# Side-chain replacements in a nanobody against a bacterial four-helix bundle protein

The target, a bacterial four-helix bundle protein: MPKENILLDKSLQFAGRIVKLYKYLITTHKENIISKQIIRSGTSIGANINEGNYGSSRADFIAKMQIAQKETAETEYWIRLLHLSKYINEKEYEGLLKDCLDIKNLLTASLKTAKNINKLQ

The starting nanobody, numbered sequentially along its chain: EVQLVESGGGLVQPGGSLRLSCAASDYLSSFLFMGWYRQAPGKGREFVAAIDSKGSTDYADSVKGRFTISRDNSKNTVYLQMNSLRAEDTAVYYCAAQRRSNPGSAYWGQGTQVTVSS

The predicted pose of the binder on its target:
Amino acid sequence: MPKENILLDKSLQFAGRIVKLYKYLITTHKENIISKQIIRSGTSIGANINEGNYGSSRADFIAKMQIAQKETAETEYWIRLLHLSKYINEKEYEGLLKDCLDIKNLLTASLKTAKNINKLQ
Amino acid sequence: EVQLVESGGGLVQPGGSLRLSCAASDYLSSFLFMGWYRQAPGKGREFVAAIDSKGSTDYADSVKGRFTISRDNSKNTVYLQMNSLRAEDTAVYYCAAQRRSNPGSAYWGQGTQVTVSS
């Protein structure tokens, strides 16, 4: 089976998980402030990665990945805040954080490759 | 899976010219960039030149003004025109291609030998 785009696939799956989290927060906890923040940032990660795949220059790709990187960092903050504030349990927190950090690491690798053509692996 | 096949290497006198070719098994537009790297015996692999999908180029300082990278989309081929060759350019030259979708790993050709000797 072709392995096309692990970063896009993981970020889309994560966006779906964020949508489920959003629904949980607004229905179960009536939390309507942090939930709006995390759904915006958490779904924007994959949206920007997707736009980068349709950008054709190296410079445009780097710009889109950097935006995705920023959104990933914001989303990590919201995950930690939701856990600190007792809106999500330890298991939910650990799963969300792992997925978020996996995307963060993939974005870092993607940017390193795109920026550092001298050290191409 | 992408295949890159280099050609055009050989033995040449100092001051001479060679043109390397790298034929890709996929459309060039599918790559973020393609480039040429070289490795002399006992040394690490070093960057030579790169060209992105919009035609923007980058060169190592040691080859600026002497080497020109170019692409022909209709032939899925990238070229390295090497002029004013010097002994220090002697190396195995590798073609590489990097996709947008697969960070951390590039596709590499098998390499072509360039030898510059009097």
């Amino acid at each position: 089976m072709p392995k096309e785009n692990i970063l896009l696939d993981k970020s889309l799956q994560f966006a779906g998980r964020i949508v489920k989290l959003y629904k949980y927060l607004i229905t179960t906890h009536k939390e309507n402030i942090i939930s709006k923040q995390i759904i915006r940032s958490g779904t924007s990660i994959g949206a920007n990665i997707n736009e980068g795949n349709y950008g054709s220059s190296r410079a445009d790709f780097i710009a889109k990945m950097q935006i995705a990187q920023k959104e990933t960092a914001e989303t990590e903050y919201w995950i930690r805040l939701l856990h600190l504030s007792k809106y999500i349990n330890e298991k939910e927190y650990e799963g969300l954080l792992k997925d978020c950090l996996d995307i963060k690491n993939l974005l870092t690798a993607s940017l390193k490759t795109a920026k550092n053509i001298n050290k191409l692996q | 899976e992408v295949q890159l096949v280099e050609s055009g290497g050989g033995l040449v006198q100092p001051g001479g010219s060679l043109r390397l070719s790298c034929a890709a098994s996929d459309y060039l537009s599918s790559f973020l960039f393609m480039g040429w790297y070289r490795q002399a015996p006992g040394k690490g692999r070093e960057f030579v030149a790169a060209i992105d999908s919009k035609g923007s180029t980058d060169y190592a300082d040691s080859v600026k003004g002497r080497f020109t990278i170019s692409r022909d989309n209709s032939k899925n081929t990238v070229y390295l025109q090497m002029n004013s060759l010097r002994a220090e350019d002697t190396a195995v030259y590798y073609c590489a291609a990097q996709r947008r979708s697969n960070p951390g790993s590039a596709y590499w050709g098998q390499g072509t030998q360039v030898t510059v000797s009097s």

Binding was never measured; all structures and effects described here were computed.

## Mutant 1: Arg100Tyr

Arg100Tyr, in CDR3, was predicted to render the binder more potent than the starting design, and the mutant became the running best. Arginine had lain against target Asn53, Ser56 and Phe61 and hydrogen-bonded to the backbone of Gly55 and Ser56. Tyrosine preserved all of this and also reached target Tyr54. An aromatic ring may suit this uncharged patch, where arginine had formed no salt bridge.

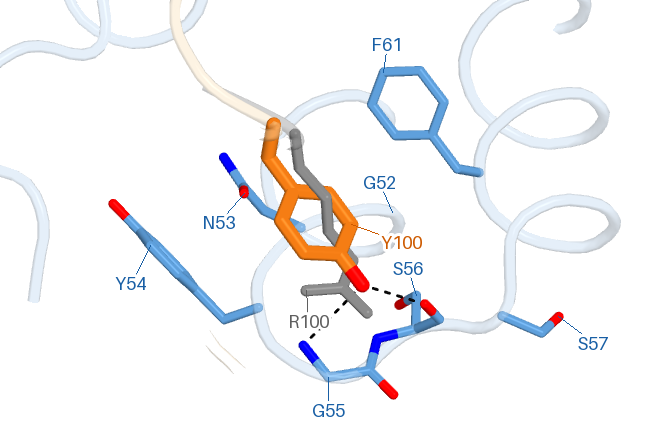
Arg100Tyr beside target Asn53, Gly55, Ser56 and Phe61, with the old side chain gray, the new one orange and target residues blue. These views use one predicted model apiece and draw its polar contacts as dashes; only those that persist from model to model count as bonds in the text.

## Mutant 2: Ser30Leu

Ser30Leu, in CDR1, was expected to weaken binding and was dropped. Serine had touched target Pro2, whereas leucine found no lasting partner. Binder Ser29 also lost its backbone hydrogen bond to target Gly55, so the larger side chain may have disturbed the loop.

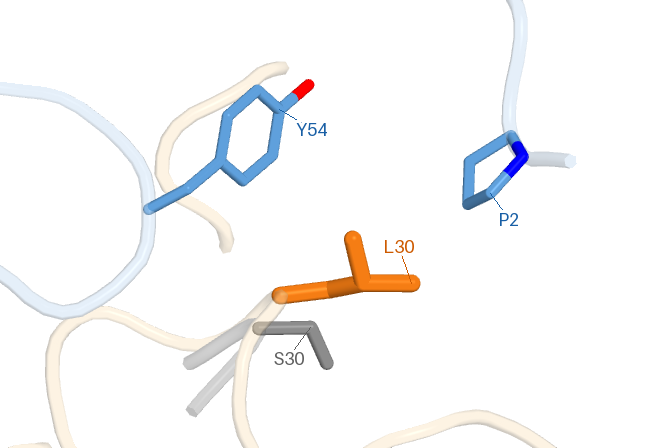
Ser30Leu with target Pro2 and Tyr54.

## Mutant 3: Leu32Ile/Gln98Leu/Gly104Met

The Leu32Ile/Gln98Leu/Gly104Met mutant was predicted to bind more strongly and became the running best. In CDR1, Ile32 stayed against target Arg58 and Phe61 but gave up Ala114. In CDR3, Leu98 kept target Thr113 and exchanged Leu120 for Ala114. Gly104 had only grazed the target, while methionine rested on Leu106 and Ala109 and made a backbone hydrogen bond to Thr113. Fuller nonpolar coverage of this helix is a plausible explanation, though no single replacement could be credited.

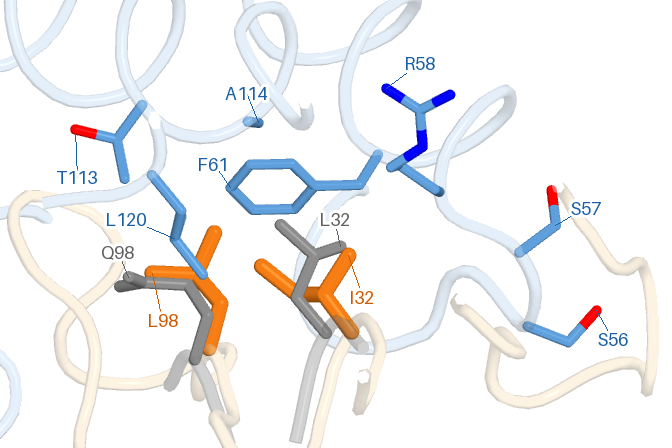
Leu32Ile and Gln98Leu with target Arg58, Phe61, Thr113, Ala114 and Leu120.

## Mutant 4: Ile32Leu/Pro103Gly/Met104Phe

Ile32Leu/Pro103Gly/Met104Phe bound far less tightly than the running best in the prediction and was discarded. Leu32 retained target Arg58 and Phe61, but Gly103 lost proline's contacts with Phe61 and Ser110. Phe104 left target Leu106 and Ala109 for Phe61, Ser110 and Thr113. The whole binder shifted, and its Leu98 came off the target helix. A more flexible loop carrying a bulky ring may have unseated CDR3.

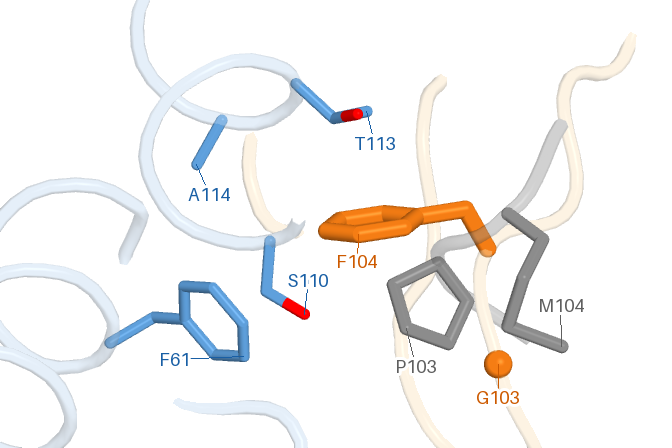
Met104Phe and Pro103Gly with target Phe61, Ser110 and Thr113, the old binder laid onto the new pose.

## Mutant 5: Phe33Gln/Asp52His/Met104Leu

The Phe33Gln/Asp52His/Met104Leu change was computed to hurt binding badly and was rejected. The mutant could not be placed reliably on the target, so only the old contacts offered clues. Phe33, in CDR1, had covered target Arg58, Ile117 and Leu120, a largely nonpolar surface probably ill suited to glutamine. Asp52, in CDR2, had hydrogen-bonded to the backbone of target Arg58, and branched leucine may have lacked Met104's reach.

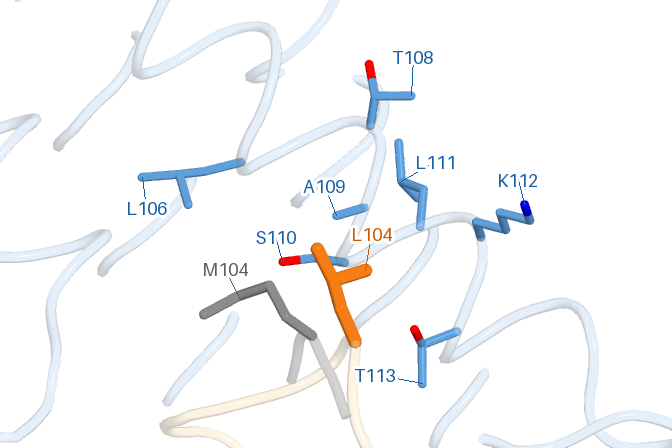
Met104Leu near target Leu106, Ala109 and Thr113, laid onto the earlier design's pose.

## Mutant 6: Asp52Asn/Ser53Arg/Ser101Arg

Asp52Asn/Ser53Arg/Ser101Arg was predicted to make the binder much less potent and was set aside. Its position on the target was uncertain. In CDR2, Asp52 and Ser53 had hydrogen-bonded to the backbone of target Arg58 and Ser56, respectively, while Ser101 in CDR3 had touched target Asn5. Removing an acid and adding arginines made the binder more positive, perhaps unfavorably so near target Arg58.

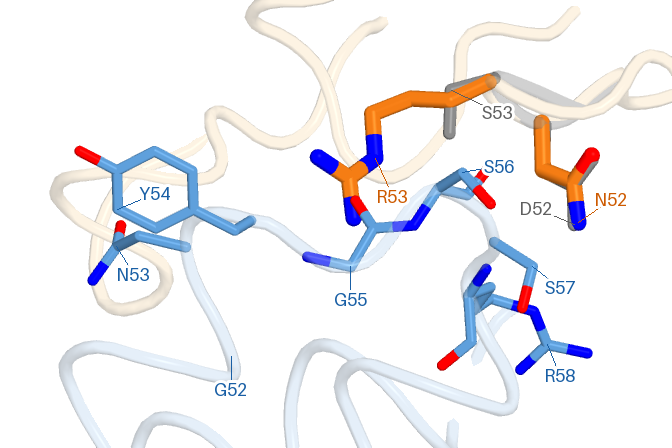
Asp52Asn and Ser53Arg near target Ser56, Ser57 and Arg58, laid onto the earlier design's pose.

## Mutant 7: Ser53Arg

Ser53Arg alone was expected to weaken binding greatly and was not kept. Arginine still touched target Ser56, but its hydrogen bond went to the backbone of target Asn53 instead, and binder Ala50 lost target Ile117. The long side chain may have fitted poorly against the target loop. This replacement could account for much of the previous mutant's decline.

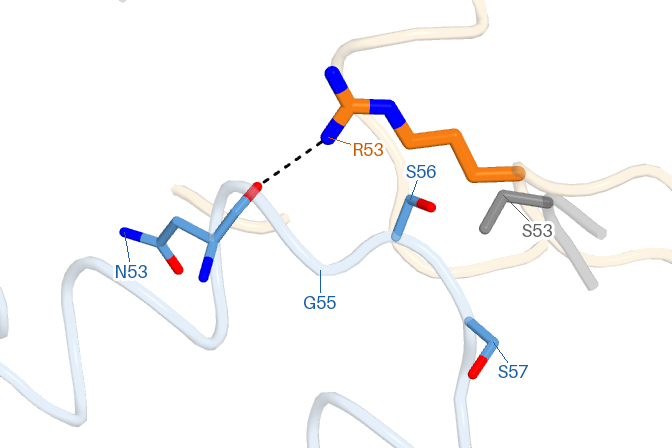
Ser53Arg with target Asn53, Gly55, Ser56 and Ser57.

## Mutant 8: Ile32Leu/Tyr100Phe

The Ile32Leu/Tyr100Phe mutant probably bound less strongly, by prediction, and the running best stood. Leucine touched the same target residues as isoleucine. Phe100, lacking the hydroxyl, kept target Asn53, Gly55 and Phe61 but traded Gly52 for Ser56. Elsewhere, binder Phe33 lost target Arg58 and binder Leu98 lost Ala114, although other contacts formed. Either replacement might have caused this repacking.

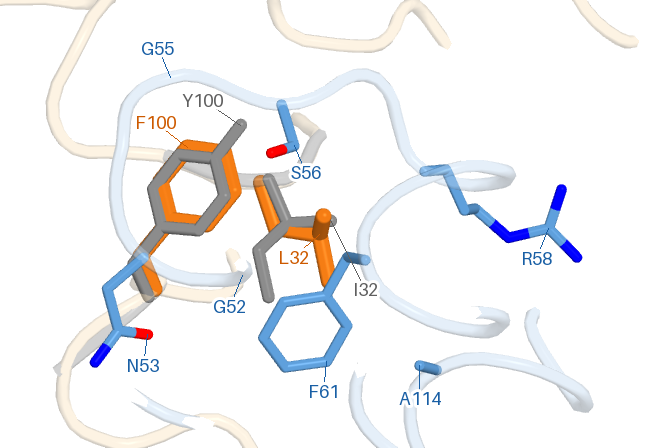
Tyr100Phe and Ile32Leu with target Gly52, Asn53, Ser56, Arg58 and Phe61.

## Mutant 9: Ile32Arg/Ala50Ser/Tyr100His

Ile32Arg/Ala50Ser/Tyr100His was modelled as binding far less tightly than the running best and was abandoned. No dependable arrangement of the complex emerged. Ile32 and Tyr100 had both touched target Phe61, and Ala50, in CDR2, had touched target Ile117. All the replacements increased polarity against nonpolar partners, and Arg32 may also have been repelled by target Arg58.

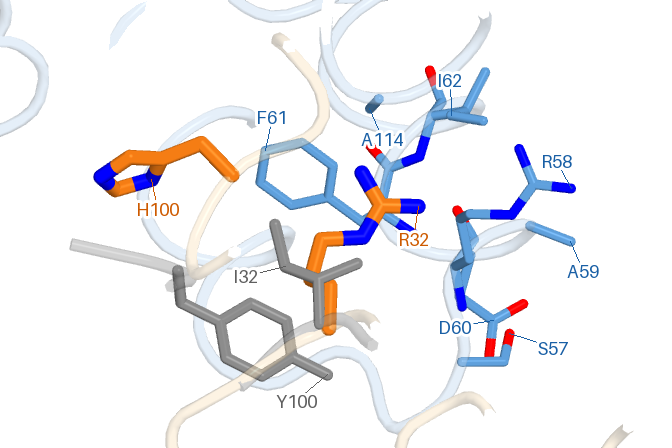
Ile32Arg and Tyr100His with target Arg58 and Phe61, laid onto the earlier design's pose.

## Mutant 10: Phe33Tyr/Asp52Asn/Lys54Tyr

The Phe33Tyr/Asp52Asn/Lys54Tyr change was predicted to harm binding severely and was dropped. Again the binder had no clear placement. Tyr33 added a hydroxyl to a ring that had faced target Ile117 and Leu120, and Asn52 removed the charge beside target Arg58. Tyr54 put a bulky ring in CDR2, where lysine had touched target Ser57. Any of these could have contributed.

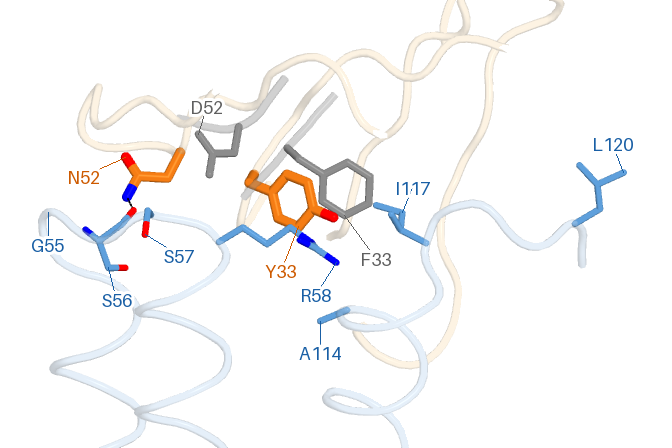
Phe33Tyr and Asp52Asn with target Ser57, Arg58, Ile117 and Leu120.

## Mutant 11: Asp52Ser/Lys54His/Ala106Thr

Asp52Ser/Lys54His/Ala106Thr left the binder far less potent in the calculation and was rejected. Its contacts could not be assigned with confidence. Ser52 and His54 altered the CDR2 residues that had met target Ser57 and Arg58, while Thr106 added a polar branch in CDR3, where alanine had touched target Leu120. Every mutant lacking Asp52 had fared badly, suggesting that it mattered, although it was never replaced alone.

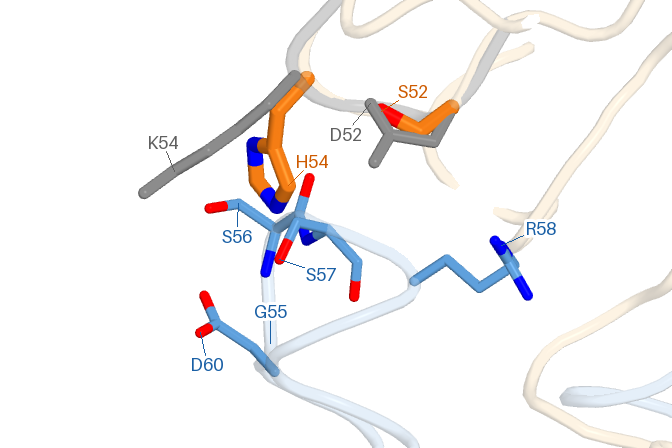
Lys54His and Asp52Ser near target Ser56, Ser57 and Arg58, laid onto the earlier design's pose.

## Mutant 12: Lys54His/Leu98Gln/Tyr100Gln

Lys54His/Leu98Gln/Tyr100Gln was expected to weaken binding sharply and was not carried forward. No convincing complex was obtained. Besides altering the contact with target Ser57, it removed the leucine from target Thr113 and Ala114 and the aromatic ring from target Phe61. Glutamine at 98 had been compatible with the starting interface, so the loss probably involved the other replacements or the combination.

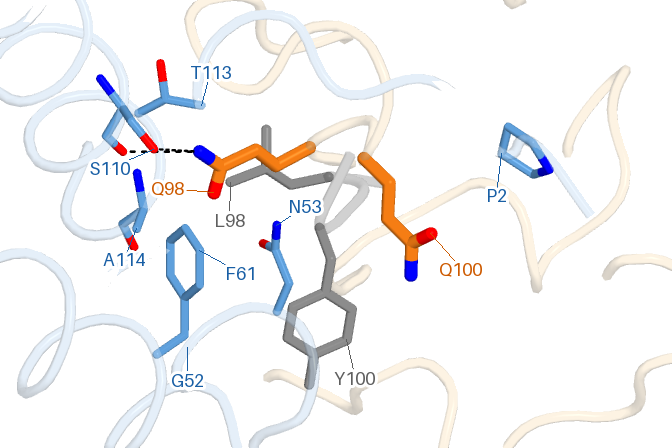
Tyr100Gln and Leu98Gln with target Asn53, Phe61, Thr113 and Ala114.

## Mutant 13: Lys54Gly/Ala106Pro

The Lys54Gly/Ala106Pro mutant was predicted to bind more strongly and became the running best. Gly54 gave up lysine's contact with target Ser57 and made a backbone-to-backbone hydrogen bond with Ser56, which binder Ser53 released. Pro106 kept target Leu120 and added Gln121, and binder Met104 gained target Ser110. Glycine may have let CDR2 settle against the target loop while proline stiffened CDR3, but their effects were not separated.

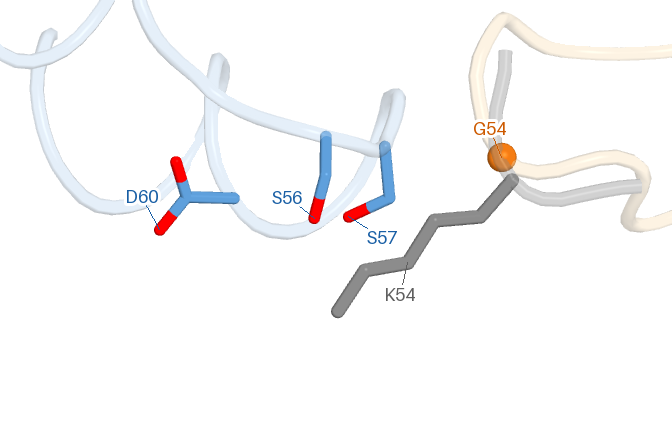
Lys54Gly with target Ser56, Ser57 and Asp60.

## Mutant 14: Ile32Val/Ser53Asp

Ile32Val/Ser53Asp was computed to bind less tightly than the running best and was discarded. The smaller valine still met target Arg58 and Phe61. Ser53 had by then been hydrogen-bonded to the backbone of target Ser57, whereas aspartate merely rested against Ser56. Together with Ser53Arg, this hinted at a preference for a small, neutral residue, though valine may have shared responsibility.

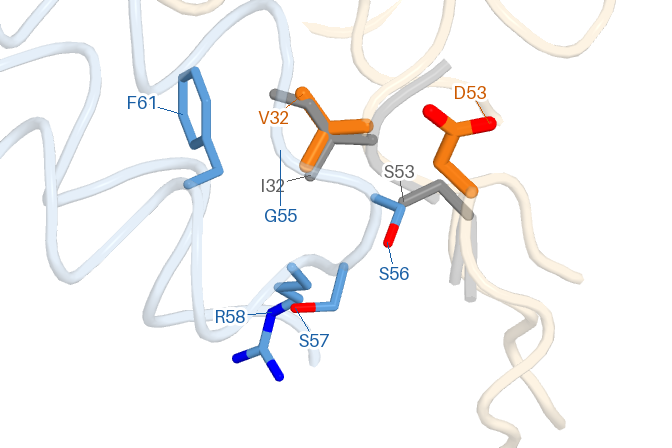
Ser53Asp and Ile32Val with target Ser56, Ser57, Arg58 and Phe61.

## Mutant 15: Leu98Met

The Leu98Met change was predicted to hurt binding greatly and was rejected. Methionine kept target Thr113 and Ala114 and extended to Ser110, but binder Met104 lost Ser110 and binder Pro106 lost Gln121. The new side chain may have displaced its CDR3 neighbors, although such modest contact changes did not fully explain so large a decline.

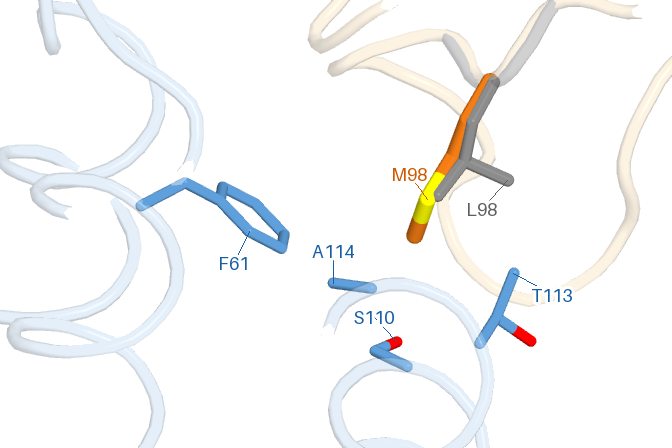
Leu98Met with target Phe61, Ser110, Thr113 and Ala114.

## Mutant 16: Ser101Ala

Ser101Ala rendered the binder neither more nor less potent in the prediction, and serine was retained. Serine had rested on target Asn5, while alanine only brushed Glu4, Asn5 and Ile6. The hydroxyl apparently contributed little near the target's N-terminus.

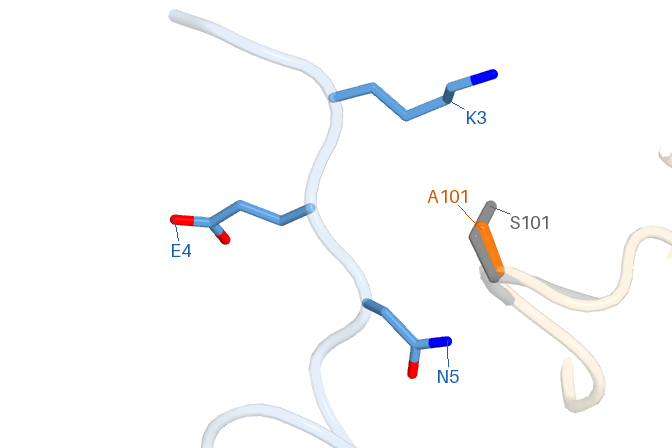
Ser101Ala with target Lys3, Glu4 and Asn5.

## Mutant 17: Asp58Glu

Asp58Glu, in CDR2, was expected to leave binding about as it was and was not adopted. Both acids formed a salt bridge with target Arg58, and the longer glutamate also touched target Ile117. Preserving the charge pair seemed to matter more than side-chain length.

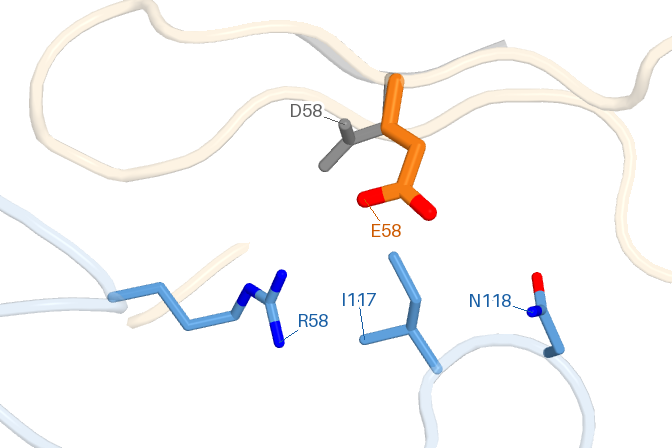
Asp58Glu with target Arg58, Ile117 and Asn118.

## Mutant 18: Ile32Phe/Ser101Asp/Pro106Asn

The Ile32Phe/Ser101Asp/Pro106Asn mutant was predicted to bind far less strongly and was dropped. Its placement was unresolved. Phe32 may have crowded target Arg58 and Phe61, Asp101 introduced a charge near target Asn5, and Asn106 removed the proline ring that had rested on target Leu120 and Gln121.

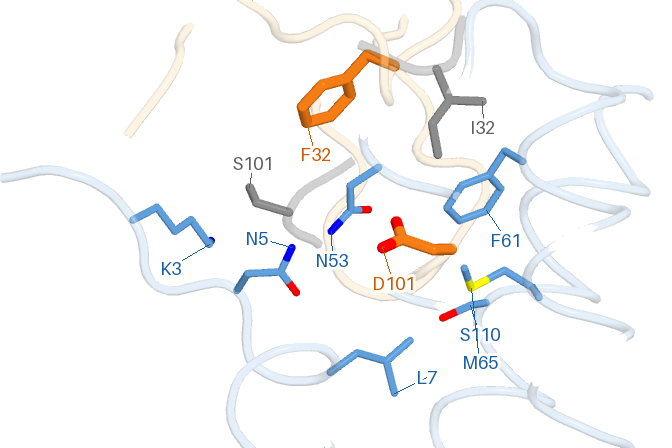
Ser101Asp and Ile32Phe with target Lys3, Asn5 and Phe61, laid onto the earlier design's pose.

## The resulting design and the target's preferences

The best design overall was mutant 13: EVQLVESGGGLVQPGGSLRLSCAASDYLSSFIFMGWYRQAPGKGREFVAAIDSGGSTDYADSVKGRFTISRDNSKNTVYLQMNSLRAEDTAVYYCAALRYSNPMSPYWGQGTQVTVSS

It carried Leu32Ile/Lys54Gly/Gln98Leu/Arg100Tyr/Gly104Met/Ala106Pro and was predicted to bind far better than the starting nanobody, with a confidently modelled interface.

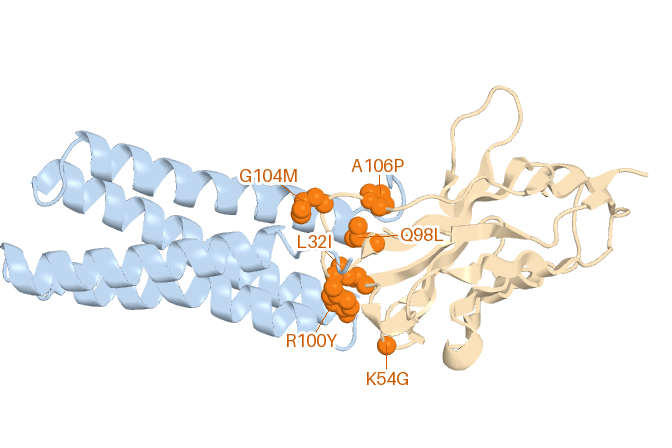
The final complex, with the target pale blue, the binder pale orange and side chains differing from the start as orange spheres.

The predictions favored nonpolar coverage of the target's helices: binder Ile32, Tyr100 and Pro103 around target Phe61, and binder Leu98 and Met104 along the helix from target Leu106 to Ala114. Of the adopted replacements, only Tyr100 was shown to help on its own. The target's tail, from Ile117 to Gln121, was held by binder Phe33, Ala50 and Pro106, together with the untested framework residues Tyr37, Phe47 and Trp108.

At the target's Gly55–Ser57 loop and neighboring Arg58, the predictions favored small residues making hydrogen bonds to the backbone, namely binder Asp52, Ser53 and Gly54. Either acid served at binder position 58, and either serine or alanine at 101.

The clearest replacements to avoid were leucine at 30, arginine at 53 and methionine at 98. On the weaker evidence of combined replacements, the predictions also disfavored losing Asp52 or Pro103, adding bulky rings at 32, 54 or 104, and making the side chains facing target Phe61 and Ile117 more polar.